# Editing an antibody against a winged helix-turn-helix regulator

The target is a winged helix-turn-helix transcriptional regulator from Bacillota, possibly a single domain of it: MGDLEKKLITDEFNENERKILAYLYSNGRITVKKASEIIEMSDATARKLLRALVDKEVLCWHGNSKRDPRQYYTLISE

The starting antibody Fv, with its heavy chain (HC) and light chain (LC) each numbered sequentially: VH: QVQLKESGPGILQPSQTLSLTCSFSGFSLSIDILSLSWIRQPSGKGLEWLAHIIFYVGKDYNPSLKSRLKISKDTSNNQVFLKITSVDTADTATYYCVQGPFEYWGQGTSVTVSS VL: DIVLTQSPGSLAVSLGQRATISCRASESDGDPGDSFMHWYQQKPGQPPKLLIYRASNRASGIPDRFSGSGSRTDFTLTINPVEADDVATYYCQQNWDDYRTFGAGTKLEIK

Modelled complex:
């Protein structure tokens, strides 16, 4: 409940970021493909958005390499 | 305290559409992150996830049943709906409404598809 | 689609002993630290109840004699010591691939 719910109700995140965070709260992980689907934008746009959230220390990237077909993103654990 | 209550037709005939309603209350989380799922259980058997809806985001369906399922919401009345088209006897089960991510379960509603 | 295979299908355990229930996934459940495997208890005539989330975290109000472990494809629920109140069917459940799949269940009985 704590920090994520507080972040979702602030103006810190735009609409597409909020959708990604709400999905992560419910599902625990997200791929570029799923992010692209829920924000209804290209894979490139979704990847840029996910990377920005990693840079903000909101998300953590998981994978063996940039080409890993199983790569995904999670909320950073506290 | 979160409360979930399922309602449905009880009995219906093959080829009809099953319509289920989940009425929910008592949640302390923002509606934006509310997630509700439908899960069914035939008598004496295991659990099968059917669909979920994340209110701010959208819906996902069990891929083996996707062509027959439609989940929807009515935010103003605190209800979530599931429709299952073209039912047959394999759809006979107890149907549960479940709130995630902490998984509060309703009591279930029994549905029988008579032959 | 990910298939979950639980074993055994049933087991009988004496009061005070250890019960061990296995769940094997047909595909990997991600990195070891981010397992998306959950365990539920269902007593007769009741809906399921969440016991363990993300492989090893006890849900609110669950006593510490219930524990979960495992990663990738192999997961275990341990009940130690077993008490009479633990007579139930136990299900594993995953949500790795944006969907949710349950194991077939394991019935625990007291002998």

All structures and binding changes here are a computer model's predictions, not experimental observations.

Variant 1. In CDR-L3, LC N95 grazes target N27, and LC W96 rests against target R29 and Y72. Does LC N95K/W96L raise predicted binding? Result: It doesn't; it lowers it sharply, and the starting design remains the current lead. The model cannot place this variant reliably, so no contacts explain the drop. Leucine may be a poor substitute for the broad tryptophan ring, but the lysine could equally be responsible.

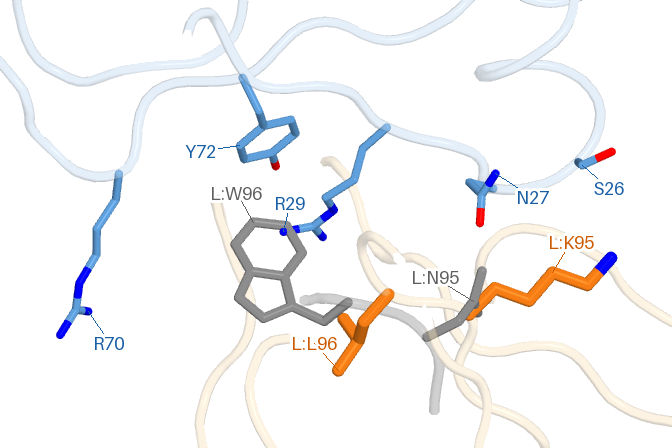
LC N95K/W96L near target N27, R29 and Y72, with old side chains in gray, new ones in orange and target residues in blue. These views use one predicted model apiece and draw its polar contacts as dashes; the text follows the consensus of the predictions, so the two can differ.

Variant 2. HC L29 touches target E5 and Y25, LC F36 lies against target G28 and R29, and LC R100 hydrogen-bonds to the target S26 backbone. Does HC L29Y with LC F36W/R100N weaken or strengthen the modelled association? Result: It does neither, and the current lead stays. LC W36 extends to target T74, but HC Y29 loses target Y25 and LC N100 finds no steady partner. Gains and losses may cancel.

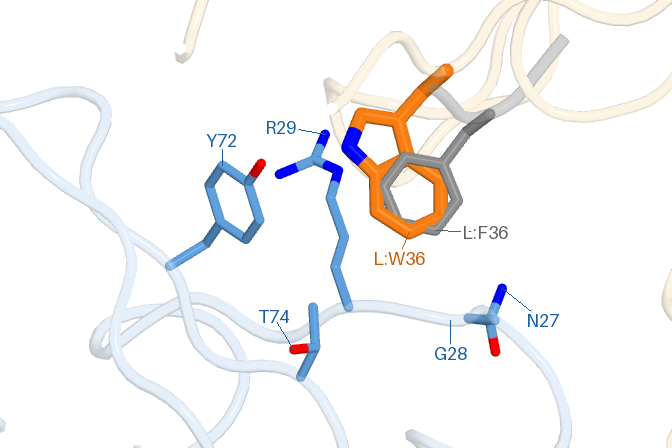
LC F36W beside target G28, R29 and T74.

Variant 3. HC D32 in CDR-H1 skims target A22, HC P101 in CDR-H3 leans on target Y25, and the LC D31 backbone hydrogen-bonds to target Y72. Could you tell me whether HC D32I/P101N with LC D31N improves affinity? Result: Yes, predicted affinity improves, and this becomes the current lead. HC I32 settles against target L8 and R18, while neither asparagine makes firm contact. Isoleucine plausibly suits the leucine and the arginine's hydrocarbon stem better than aspartate does, though its share of the gain is not isolated.

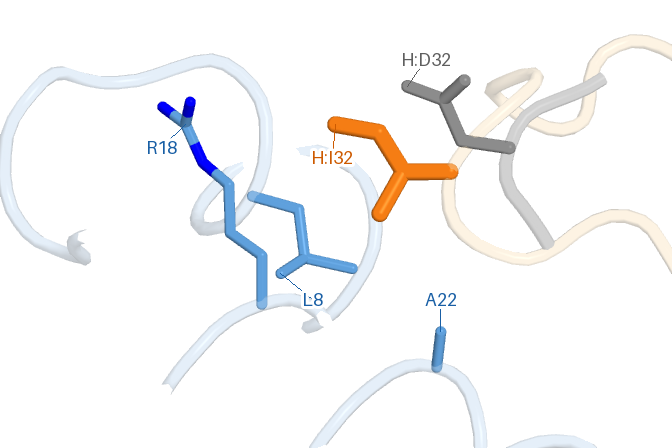
HC D32I with target L8, R18 and A22.

Variant 4. HC L29 touches target Y25, HC I33 touches target E5 and Y25, and HC V57 in CDR-H2 meets target K19 and I38. What is the expected binding outcome of HC L29N/I33L/V57D? Result: Probably much diminished binding, so the edits are dropped. No reliable bound arrangement emerges. Two hydrophobic side chains become polar, and aspartate beside target I38 could be costly, but that is only a guess from chemistry.

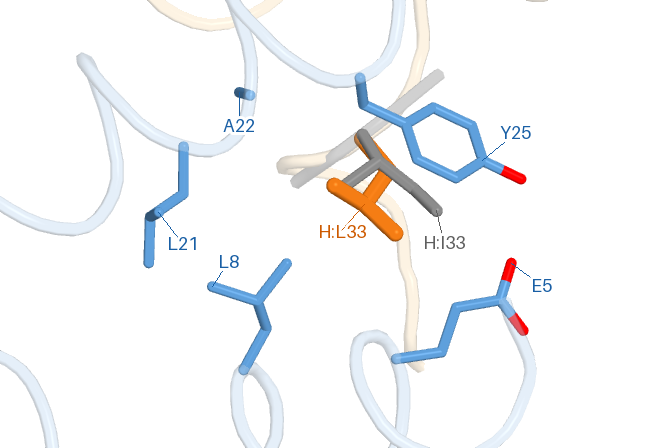
HC I33L among target E5, L8, A22 and Y25.

Variant 5. HC L29 contacts target Y25, HC I54 in CDR-H2 covers target A22, Y23 and S26, and LC W96 now only brushes target N27 and R29. With HC L29R/I54T and LC W96Y, does the binder become less sticky? Result: Yes, it is predicted to be far less sticky, and the current lead stays. HC R29 gains a salt bridge to target E5 and a hydrogen bond to target Y25. However, HC T54 hardly reaches the helix and LC Y96 has no steady contact, which may outweigh the new bonds.

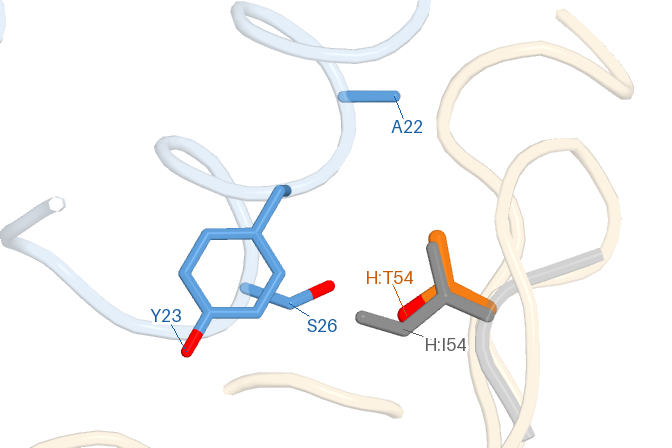
HC I54T facing target A22, Y23 and S26.

Variant 6. HC S35 hydrogen-bonds to target S26, HC D60 forms a salt bridge with target K34, and the LC D29 backbone bonds to target R29. Choose one label for HC S35G/D60L with LC D29E: beneficial, detrimental or neutral. Result: Strongly detrimental in the prediction, so nothing carries forward. The model finds no trustworthy pose to inspect. Glycine and leucine cannot make the old side-chain bonds, which may contribute.

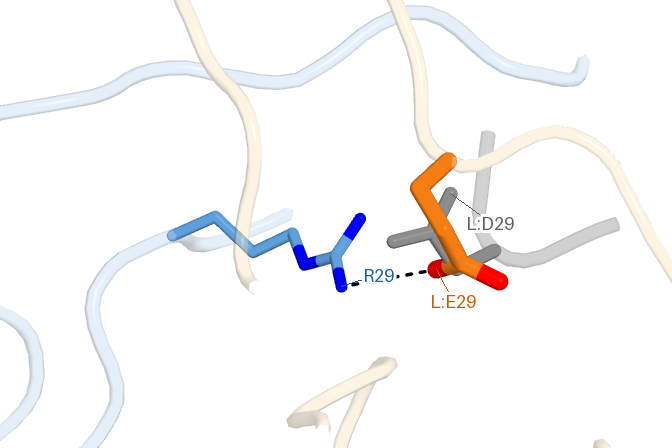
LC D29E near target R29.

Variant 7. HC I33 sits against target E5 and Y25, and LC D29 in CDR-L1 has its backbone bond to target R29. Does HC I33L with LC D29L raise predicted binding? Result: It does, and this becomes the current lead. HC L33 keeps its partners and adds target L4 and L8, suggesting that leucine's shape fits this hydrophobic patch better. LC L29 has no steady contact, but elsewhere LC W96 engages target R29 and Y72, and the HC D60 salt bridge lapses. HC I33L also appears in variant 4, so its companions there are the likelier cause of that drop.

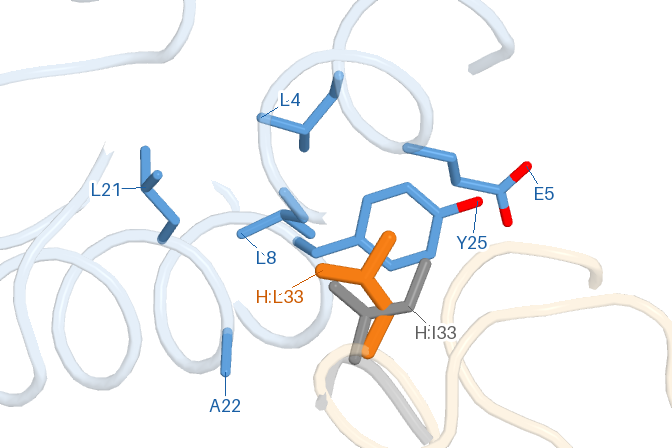
HC I33L with target L4, E5, L8 and Y25.

Variant 8. LC F36 in CDR-L1 touches target G28 and R29. LC D98 in CDR-L3 hydrogen-bonds to target Y23 and forms a salt bridge with target K34. Does LC F36Y/D98E weaken or strengthen the modelled association? Result: It strengthens it, and this becomes the current lead. LC E98 keeps both bonds and also lies along both partners, plausibly thanks to its extra methylene. LC Y36 touches only target G28. The HC D60 salt bridge returns and LC N95 bonds to the target S26 backbone, so the gain may be shared.

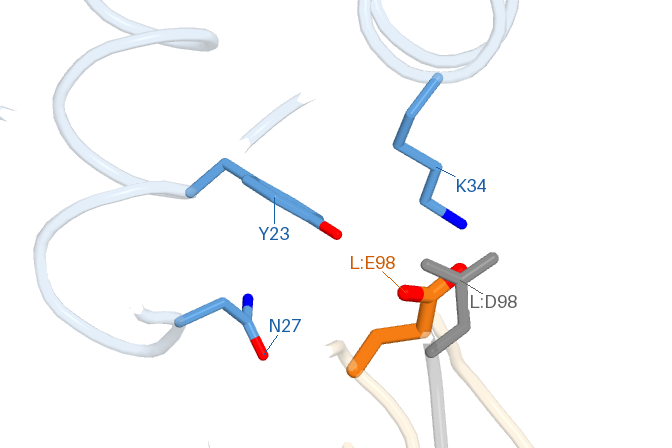
LC D98E with target Y23, N27 and K34.

Variant 9. HC I32 touches target L8, LC Y36 touches target G28, and LC E98 holds target Y23 and K34. Could you tell me whether HC I32R with LC Y36F/E98L improves affinity? Result: No, predicted affinity drops steeply, and the current lead stays. LC F36 regains target R29, but LC L98 gives up the hydrogen bond and salt bridge. HC R32 bonds to the target L8 backbone while bringing positive charge close to target R18. Lost attraction and added repulsion probably both count.

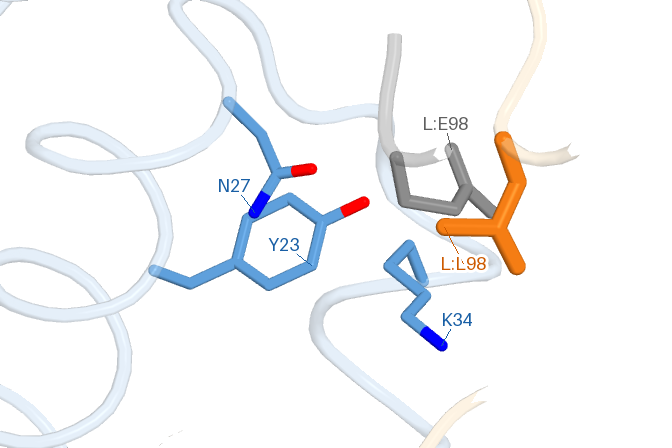
LC E98L near target Y23, N27 and K34.

Variant 10. HC Y56 in CDR-H2 lies across target R18 and K19, and LC Y36 touches target G28. What is the expected binding outcome of HC Y56E with LC Y36F? Result: Probably diminished binding, so the edits are dropped. HC E56 touches target K19 and A22 without forming a salt bridge, and LC F36 again adds target R29. Although the helix carries positive charges here, a ring over their long stems seems to serve better than an acid.

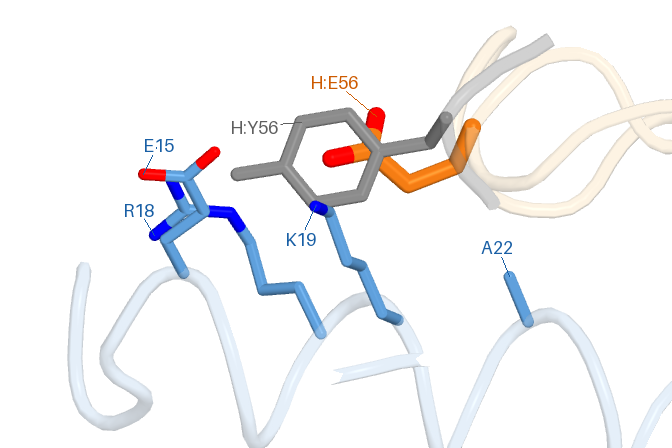
HC Y56E beside target E15, R18, K19 and A22.

Variant 11. HC L33 nestles among target E5, L8, A22 and Y25, while HC Y56 covers target R18 and K19. With HC L33Y/Y56F, does the binder become less sticky? Result: Yes, it is predicted to be less sticky, and the current lead stays. HC Y33 trades target E5 and Y25 for R18 and K19, and HC F56 is left just grazing target K19. The tyrosine may be too bulky for leucine's place, displacing its neighbors.

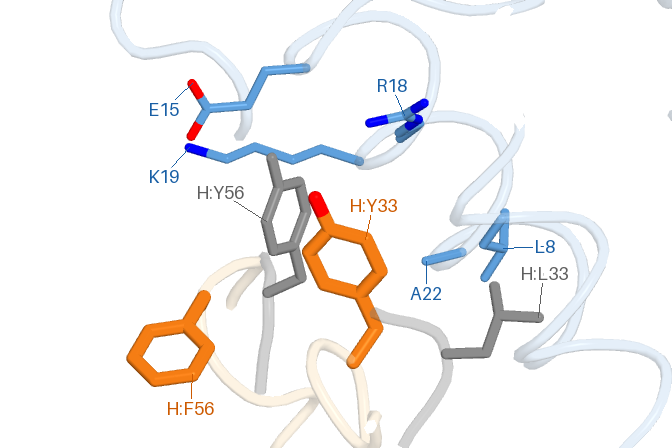
HC L33Y/Y56F near target L8, R18, K19 and A22, with the old binder laid onto the new pose.

Variant 12. HC I54 touches target Y23 and S26. LC W96 makes backbone-to-backbone bonds with target G28 and R29, and rests against them and target Y72 and T74. Choose one label for HC I54H with LC W96N: beneficial, detrimental or neutral. Result: Predicted to be detrimental, so nothing carries forward. HC H54 retains only target Y23. LC N96 keeps the backbone bonds but loses the ring's broad contact, suggesting that those bonds alone are not enough.

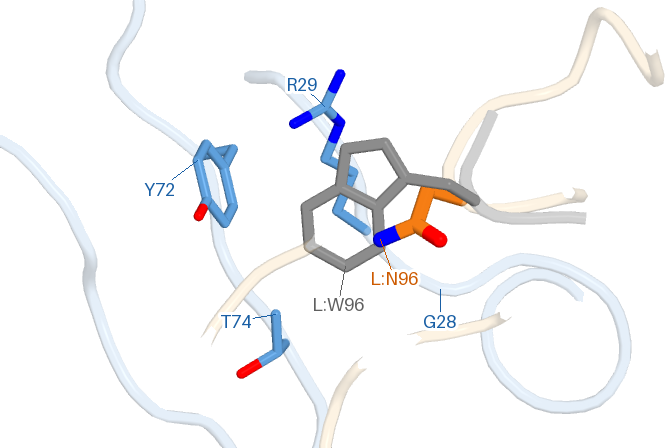
LC W96N beside target G28, R29, Y72 and T74.

Variant 13. HC I32 contacts target L8, and HC Y56 contacts target R18 and K19. Does HC I32T/Y56F raise predicted binding? Result: It doesn't; binding is about flat, and the current lead stays. HC T32 only skims target L8 and A22, while HC F56 spans target E15, R18 and K19. Unless the edits offset each other, the tyrosine hydroxyl is dispensable, which points toward HC L33Y as the trouble in variant 11.

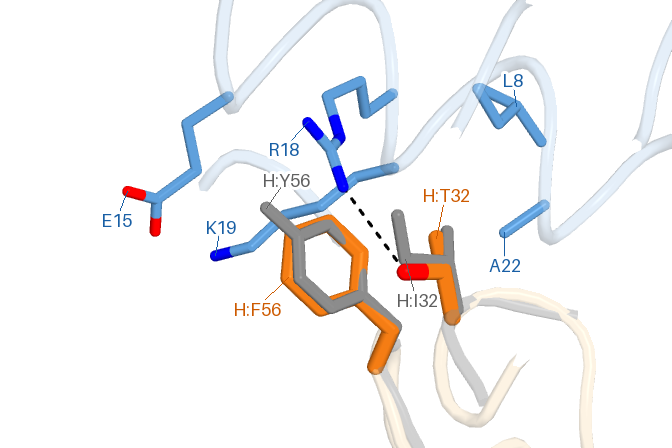
HC I32T/Y56F with target L8, E15, R18 and K19.

Variant 14. HC V57 fits among target K19, A22, Y23 and I38, and LC Y36 touches target G28. Does HC V57T with LC Y36K weaken or strengthen the modelled association? Result: It weakens it, so the edits are dropped. HC T57 bonds to the target K19 backbone but loses target A22, and LC K36 still touches target G28. The contacts change too little to explain much, though a hydroxyl in a largely hydrophobic niche or a lysine near target R29 could hurt.

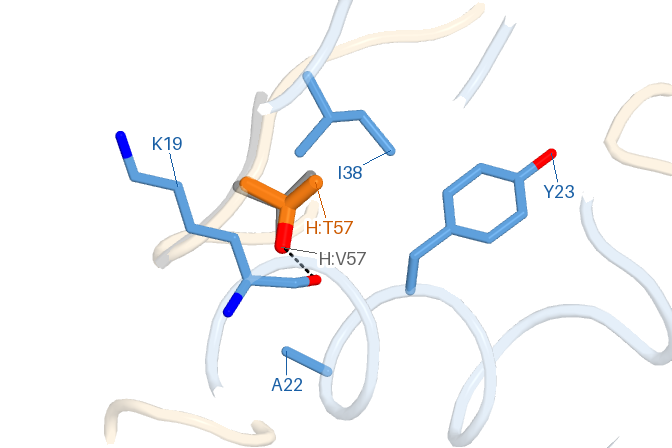
HC V57T among target K19, A22, Y23 and I38.

Variant 15. HC L33 contacts target E5, L8, A22 and Y25, HC S35 brushes target S26, and LC D97 brushes target N27 and R29. Could you tell me whether HC L33Q/S35R with LC D97Q improves affinity? Result: No, predicted affinity falls sharply, and the current lead stays. HC R35 bonds to target S26 and N27, and LC Q97 remains peripheral. But HC Q33 retains only target Y25, and HC Y56 loses target R18 and K19. New hydrogen bonds apparently cannot repay the lost nonpolar contact.

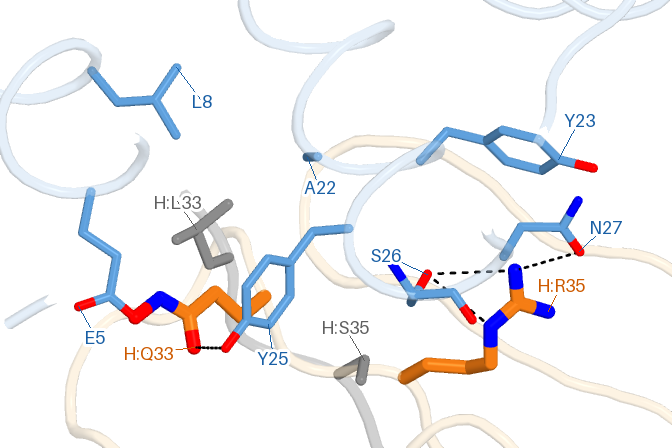
HC L33Q/S35R near target L8, Y25, S26 and N27.

Variant 16. HC Y56 rests on target R18 and K19, while HC G100 and E103 in CDR-H3 have no steady target contact. What is the expected binding outcome of HC Y56E/G100N/E103D? Result: Probably diminished binding, so nothing carries forward. The new CDR-H3 residues stay unengaged, HC E56 merely grazes target K19, and LC E98 loses its bonds to target Y23 and K34. As in variant 10, glutamate seems a poor replacement for the ring, although indirect CDR-H3 effects remain possible.

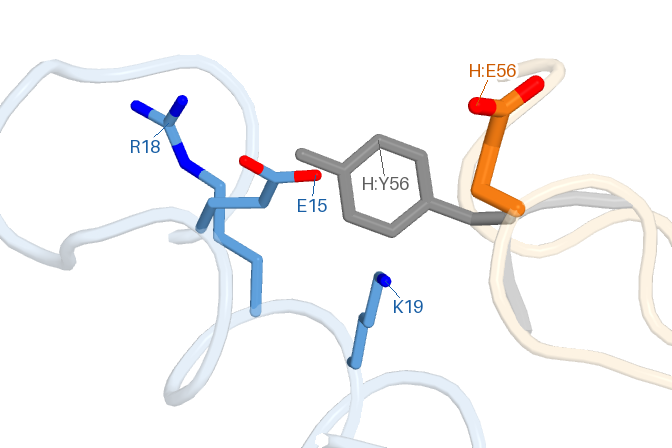
HC Y56E near target E15, R18 and K19.

Variant 17. HC S30 touches target E5, HC I54 touches target Y23 and S26, and HC N101 skims target Y25 and S26. With HC S30D/I54E/N101R, does the binder become less sticky? Result: Yes, it is predicted to be much less sticky, and the current lead stays. HC E54 bonds to target N27 and HC R101 to target Y25, but HC D30 leaves target E5, perhaps repelled. LC N95 loses its bonds to the target backbone at S26 and G28, so the new charges may unsettle the surrounding fit.

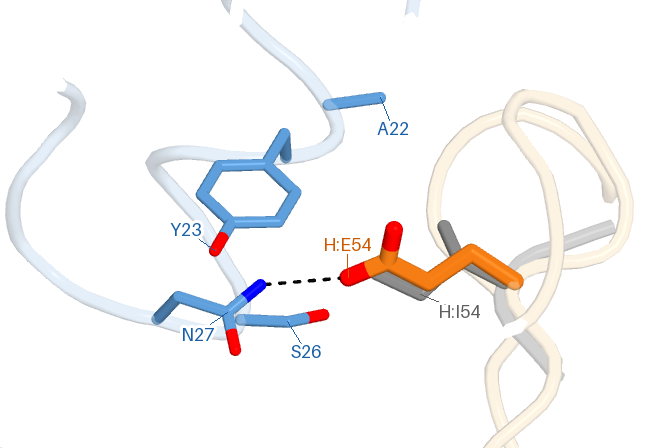
HC I54E with target Y23, S26 and N27.

Variant 18. LC R54 in CDR-L2 grazes target M1, and LC W96 covers target G28, R29, Y72 and T74. Choose one label for LC R54A/W96E: beneficial, detrimental or neutral. Result: Strongly detrimental in the prediction, so the edits are dropped. LC A54 has no steady contact. LC E96 keeps the backbone bonds and gains a salt bridge to target R29, but no longer reaches target Y72 or T74. Losing the ring probably costs more than the charge pair returns.

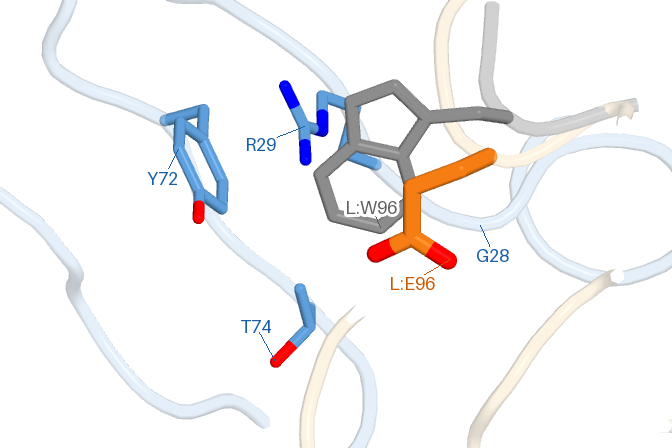
LC W96E beside target G28, R29, Y72 and T74.

The best design overall is variant 8, which carries HC D32I/I33L/P101N and LC D29L/D31N/F36Y/D98E. It has a confidently modelled interface and is predicted to bind far better than the start: VH: QVQLKESGPGILQPSQTLSLTCSFSGFSLSIILLSLSWIRQPSGKGLEWLAHIIFYVGKDYNPSLKSRLKISKDTSNNQVFLKITSVDTADTATYYCVQGNFEYWGQGTSVTVSS VL: DIVLTQSPGSLAVSLGQRATISCRASESLGNPGDSYMHWYQQKPGQPPKLLIYRASNRASGIPDRFSGSGSRTDFTLTINPVEADDVATYYCQQNWDEYRTFGAGTKLEIK

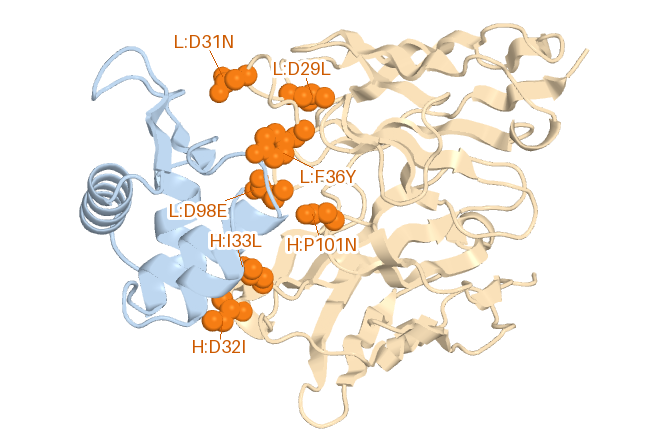
The final complex, with the target in pale blue, the binder in pale orange and side chains that differ from the start as orange spheres.

So what does this target want? Every variant combines edits, so preferences at single positions are inferences. Along the target's helices, the predictions favor a hydrophobic heavy-chain surface: leucine at HC 33 against target L8, A22 and Y25, isoleucine at HC 54 against target Y23 and S26, and valine at HC 57 reaching target I38. HC 56 suits an aromatic ring over target R18 and K19, with either tyrosine or phenylalanine apparently acceptable. HC 32 suits an uncharged side chain such as isoleucine near target L8.

On the light chain, the predictions favor tryptophan at LC 96, bridging the target's G28–R29 loop and strand residues Y72 and T74, with an aromatic at LC 36 beside that loop. LC N95 and R100 hydrogen-bond to the target S26 backbone. Acids are favored near target K34: aspartate at HC 60, and glutamate at LC 98, which also holds target Y23.

The predictions disfavor a bulky or polar residue at HC 33, positive charge near target R18, and loss of the LC 98 acid. Above all, they disfavor trading a well-fitted hydrophobic or aromatic side chain for a new hydrogen bond or salt bridge.